Q: The target is an avian protein-tyrosine-phosphatase: MEKMKLNQKNNYMFLFLLFQGGPVEILPFLYLGSAYHASKCEFLANLHITALLNVSRKSSDSFKDQYCYKWIPVEDSHTADISSHFQEAIDFIDYVRRAGGKILVHCEAGISRSPTICMAYLMKTKKLRLDEAFDYIKQRRSLISPNFGFMGQLLQYESEILSSTPRKKCQENKDVVL

The starting design is a 69-residue minibinder: QEEISEEEFVIQFPEIKDKLQRAFISGNIEEFERLGKEAVELMERNPGLDDDFREEFDEEYKSALELMQ

Where do they meet?

A: Mainly around the target's helical residues Phe134, Phe148, Met151 and Leu155, with its Asp135, Lys138 and loop residues His78, Ser145 and Pro146 offering polar partners. The binder chiefly uses helices 1 and 3. All structures and binding effects here are computed, and none has been checked by experiment.

Q: Each step edits the reference, the best binder so far. Does F13Y+K17R+Q21N weaken or strengthen binding?

A: It strengthens predicted binding and becomes the reference. In binder helix 1, the shorter Asn21 keeps the hydrogen bond to the target's Pro146 backbone and gains contact with its Met151. Both Asn21 and Arg17 give up hydrogen bonds to target Ser145, while binder Tyr13 makes no lasting contact. The smaller amide may fit better, but no edit is isolated.

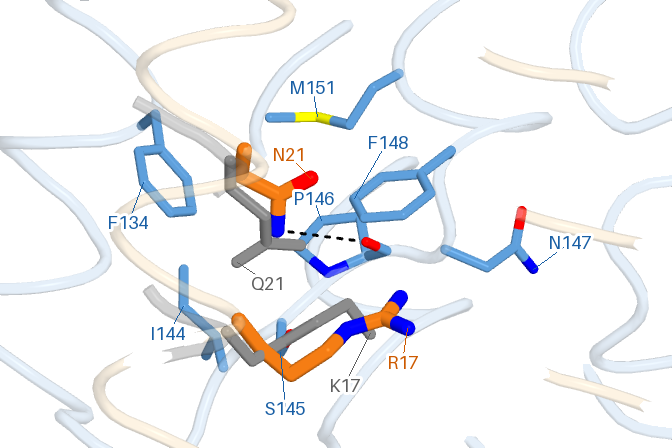
Q21N and K17R near target Phe134, Ser145, Pro146, Phe148 and Met151, with old side chains gray, new ones orange and target residues blue. Here and below, any dashes link polar atoms that lie close in one sampled model; the discussion ignores those that don't recur across predictions.

Q: What does R22T+F32K+E59D do to complex formation?

A: It is predicted to be strongly disfavoured, with no reliable bound arrangement. In the reference, binder Arg22 forms a salt bridge with target Asp135, and Phe32 in binder helix 2 rests against target Phe148. Removing that charge pair and replacing an aromatic ring with a charge are both plausible costs.

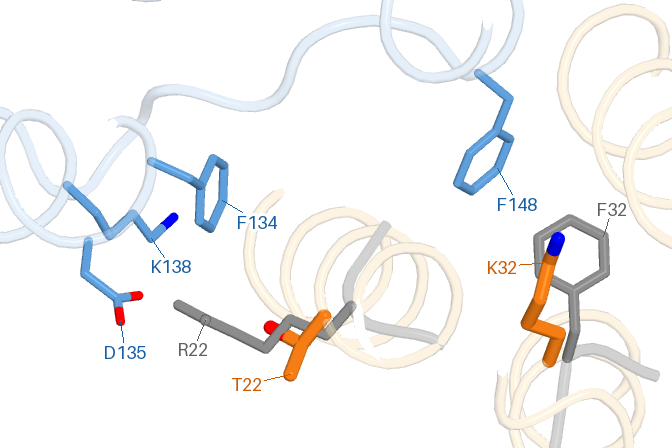
R22T and F32K with target Phe134, Asp135, Lys138 and Phe148.

Q: How does N21V+R22Y+G48S affect the thermodynamic favourability of binding?

A: It is essentially unaffected in the predictions, so the reference stays. Binder Val21 keeps the hydrophobic contacts but cannot hydrogen-bond to target Pro146. Binder Tyr22 still lies against target Phe134, and a hydrogen bond to Asp135 replaces the salt bridge. The binder's loop residue Ser48 has no stable contact.

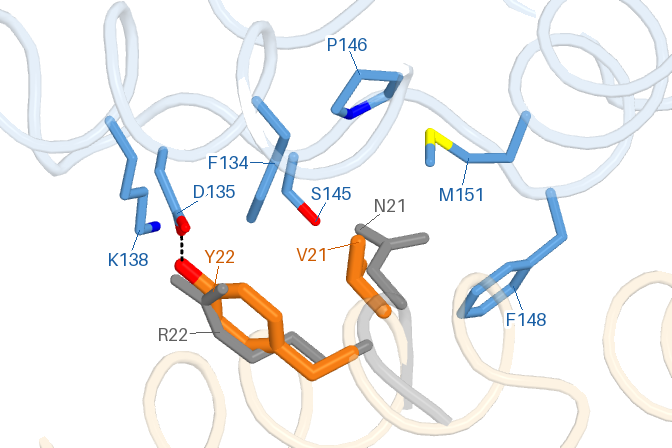
N21V and R22Y with target Phe134, Asp135, Pro146 and Phe148.

Q: Is binding weaker or stronger with L20M+N21L+E59D?

A: Neither; predicted binding is steady, and nothing is kept. Binder Met20 touches target Phe148 as leucine does, and binder Leu21 trades the Pro146 hydrogen bond for contact with target Ser145. In binder helix 3, Asp59 hydrogen-bonds to target His78, which the glutamate only grazes.

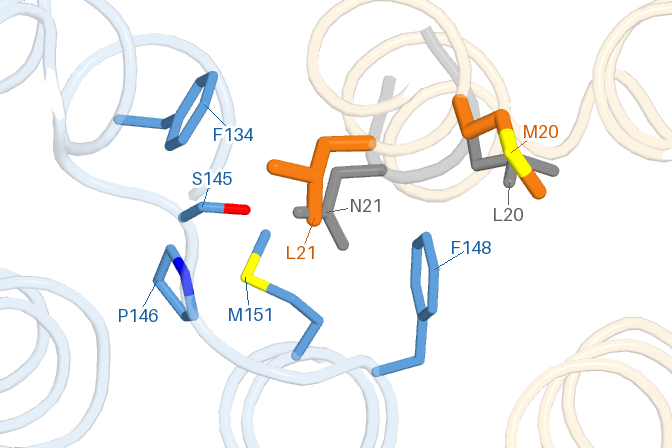
N21L and L20M with target Phe134, Ser145, Phe148 and Met151.

Q: Predict the outcome of L20M+E59D+L67F on complex formation.

A: It is predicted to be favoured, and all three edits enter the reference. Where Leu67 in binder helix 3 hardly reaches target Gly152, Phe67 lies across Gly152, Leu155 and Gln156. Glycine leaves room on a helix surface for a broad ring. Binder Met20 and Asp59 repeat their contacts from the neutral previous step, so Phe67 is the likeliest contributor, though that step also differs at position 21.

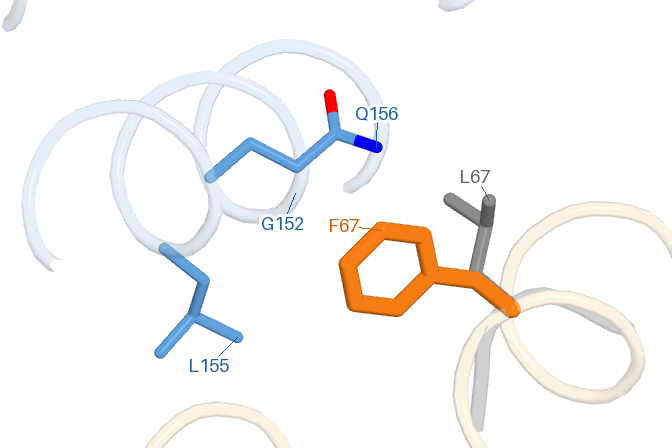
L67F with target Gly152, Leu155 and Gln156.

Q: What happens to the favourability of binding with M20Q+D59H+E60D?

A: It is predicted to drop sharply. Binder His59 loses the hydrogen bond to target His78. The shorter Asp60 still bonds to the target's Phe148 backbone but no longer reaches His78, and binder Gln20 sets a polar amide against the Phe148 ring. The binder shifts, and its Asn21 switches from target Pro146 to Ser145. Any of these edits could contribute.

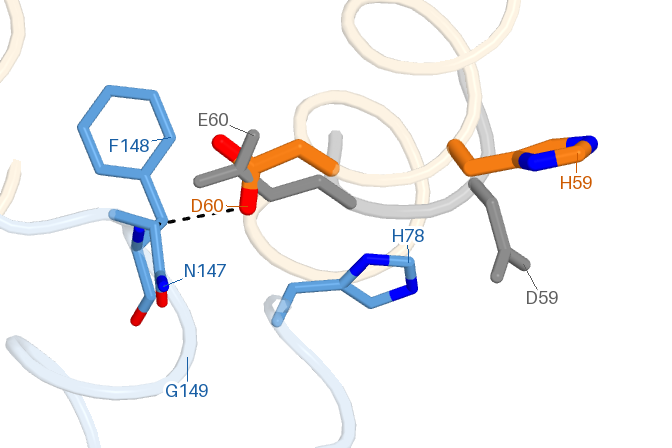
E60D and D59H with target His78, Asn147 and Phe148.

Q: Does E7D+V10Y+R22K weaken or strengthen binding?

A: Neither; modelled binding holds steady, and the reference stands. Binder Lys22 preserves the salt bridge to target Asp135. Early in binder helix 1, Tyr10 gains contacts with target Asn7 and Asn11, and binder Asp7 brushes the same region, without evident benefit.

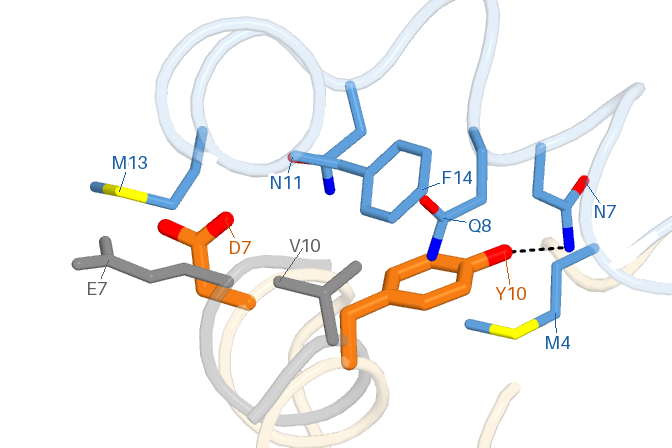
V10Y and E7D with target Asn7, Asn11 and Met13.

Q: How does complex formation respond to E2P+V10A+N21L?

A: It is predicted to be about unchanged, so these edits are dropped. Binder positions 2 and 10 have no persistent contact before or after. Binder Leu21 loses the target's Pro146 and Met151 but touches its Ser145, and still meets its Phe134 and Phe148.

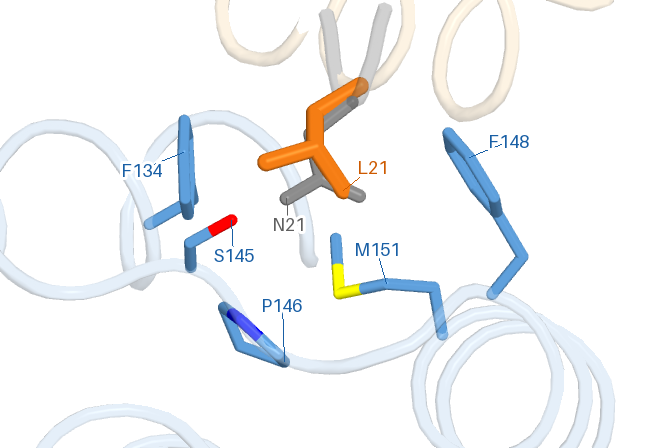
N21L with target Phe134, Ser145, Pro146 and Phe148.

Q: How is thermodynamic favourability affected by D18A+R22K+F24W?

A: It goes down in the predictions. Binder Ala18 cannot make aspartate's salt bridge to target Lys138. The bulkier Trp24 in binder helix 1 adds contact with target Phe148, but the binder moves and its Phe67 loses target Gln156. Since R22K is tolerated earlier, the lost charge or the larger ring seems the likelier cause.

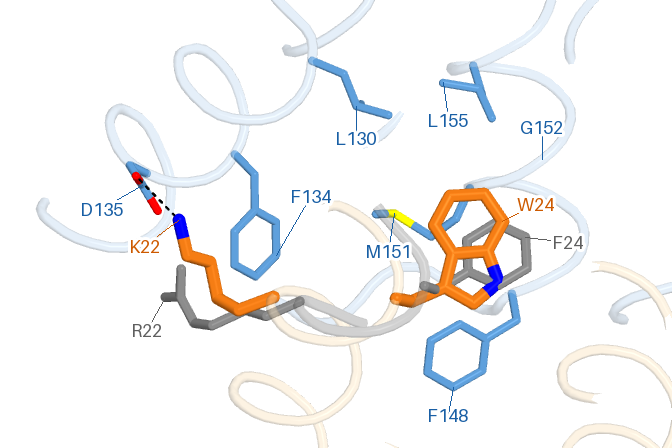
F24W and R22K with target Phe134, Asp135, Phe148 and Leu155.

Q: Does N21F+F24L+D59S loosen or tighten binding?

A: It is expected to loosen it. Binder Phe21 touches more of the target loop but loses the Pro146 hydrogen bond, while nearby binder Ile25 leaves target Phe134, possibly through crowding. Binder Leu24 trades target Gly152 for Phe148, and binder Ser59 keeps the bond to target His78. The edits' separate effects are unresolved.

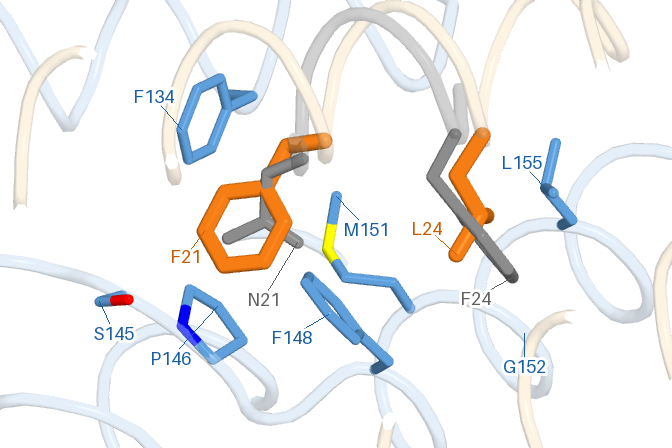
N21F and F24L with target Phe134, Pro146, Phe148 and Gly152.

Q: What is the outlook for complex formation with V10A+D51Q+S63D?

A: It is predicted to be unaffected, leaving the reference in place. Binder Asp63 gains a hydrogen bond to target His78 as binder Asp59 loses its own, which looks like an even exchange. Binder positions 10 and 51 remain without regular contacts.

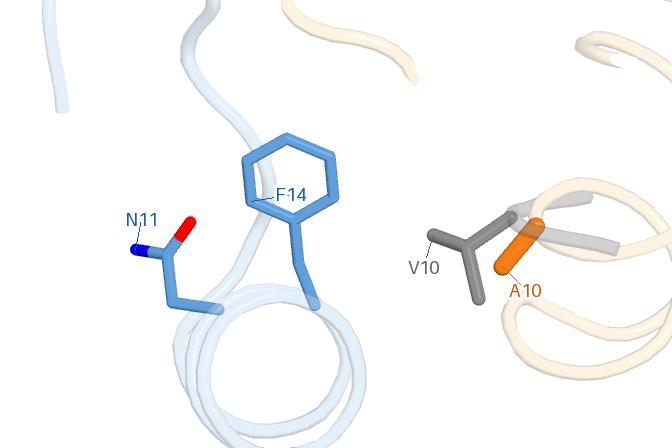
V10A with target Asn11 and Phe14.

Q: Does binding become more or less favourable with V10I+F24M+N46Q?

A: Computed favourability stays about level, and nothing carries forward. Binder Met24 keeps target Met151 and exchanges Gly152 and Leu155 for Phe148, so a flexible hydrophobic chain appears acceptable here. Binder Ile10 picks up target Phe14, while binder Gln46 loses a faint contact with target Gln8.

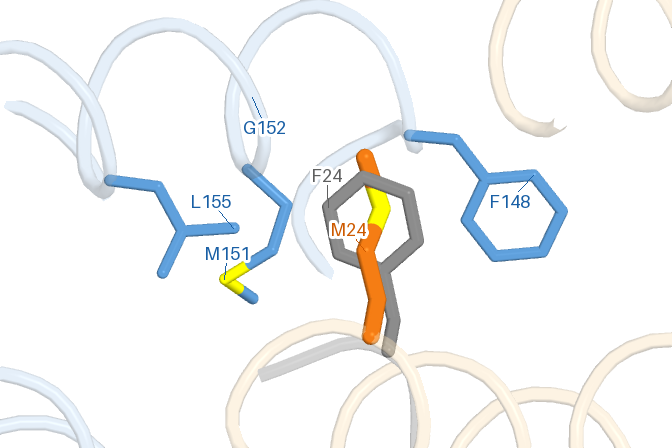
F24M with target Phe148, Met151, Gly152 and Leu155.

Q: Does N21Y+D59E+A64M weaken or strengthen binding?

A: It greatly weakens predicted binding, even though binder Tyr21 hydrogen-bonds to target Ser145 and Pro146. Binder Ile25 again loses target Phe134, and binder Glu59 loses the bond to target His78. In binder helix 3, Met64 puts a long chain against target Phe148, where alanine already reaches. Crowding at 21 or 64 may outweigh the added bonds.

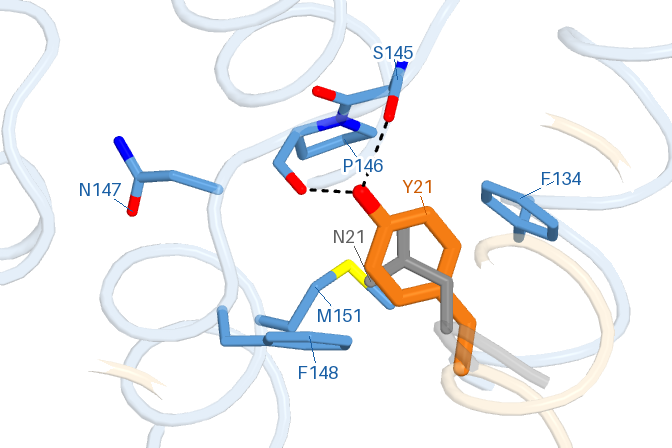
N21Y with target Phe134, Ser145, Pro146 and Phe148.

Q: Predict the effect of N21L+R22Y+E56D on complex formation.

A: Little change is predicted, and the reference holds. Binder Leu21 replaces the hydrogen bond to target Pro146 with packing, and binder Tyr22 again hydrogen-bonds to target Asp135. Binder Asp56 gains a salt bridge to target Lys3, with no net improvement.

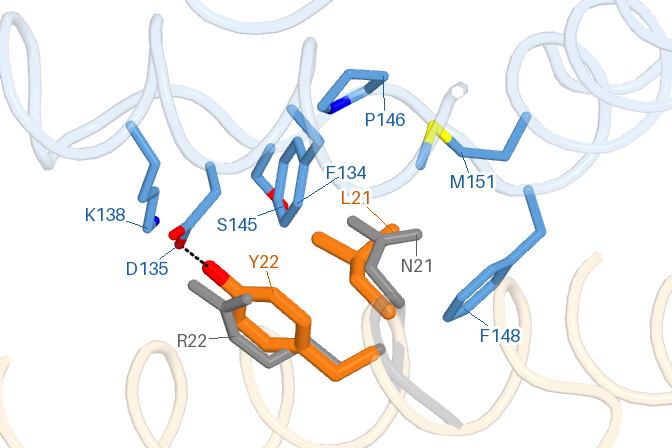
N21L and R22Y with target Phe134, Asp135, Pro146 and Met151.

Q: How does F9L+R17Q+F24Y affect the favourability of binding?

A: It is predicted to go down. Binder Gln17 only skims target Phe148, which arginine lies against, and binder Leu9 makes no stable contact. Binder Tyr24 hydrogen-bonds to the target's Phe148 backbone, while the binder shifts and its Asn21 exchanges target Pro146 for Ser145. Accommodating the hydroxyl or shortening position 17 could be responsible.

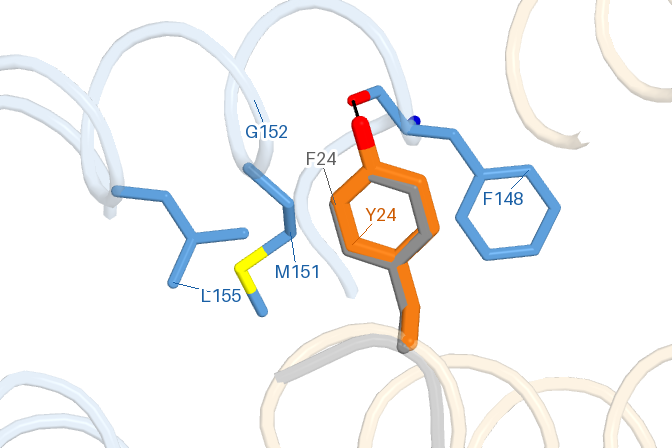
F24Y with target Phe148, Met151, Gly152 and Leu155.

Q: Which design is best overall?

A: The reference from the fifth step, carrying F13Y+K17R+L20M+Q21N+E59D+L67F. It is predicted to bind far better than the start, with a confidently modelled interface.

Its sequence is: QEEISEEEFVIQYPEIRDKMNRAFISGNIEEFERLGKEAVELMERNPGLDDDFREEFDDEYKSALEFMQ

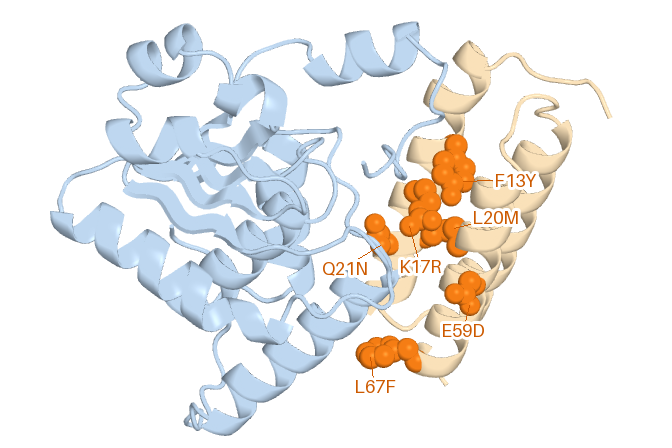
The whole final complex, with the target pale blue, the binder pale orange and side chains that differ from the start as orange spheres.

Q: What does this target want from a binder?

A: The predictions favour hydrophobic cover over its helices. Binder Arg17, Met20, Phe32 and the small Ala64 surround target Phe148. Binder Phe24 and Ile25 cover the patch around target Met151, and an aromatic ring at binder position 67 extends the cover across target Gly152, Leu155 and Gln156.

They also favour matched polar partners: binder Asp18 for target Lys138, arginine, lysine or tyrosine at 22 for target Asp135, and binder Asp59 and Glu60 near target His78. Binder position 21 suits asparagine and tolerates valine or leucine, so its hydrogen bond seems dispensable.

The changes to avoid are inferred from combined edits: aromatics at 21, tryptophan, tyrosine or leucine at 24, a charge at 32, bulk at 64, a polar residue at 20, and shorter chains at 17, 18, 22 or 60. Extra contacts with the target's N-terminal stretch bring no clear predicted gain.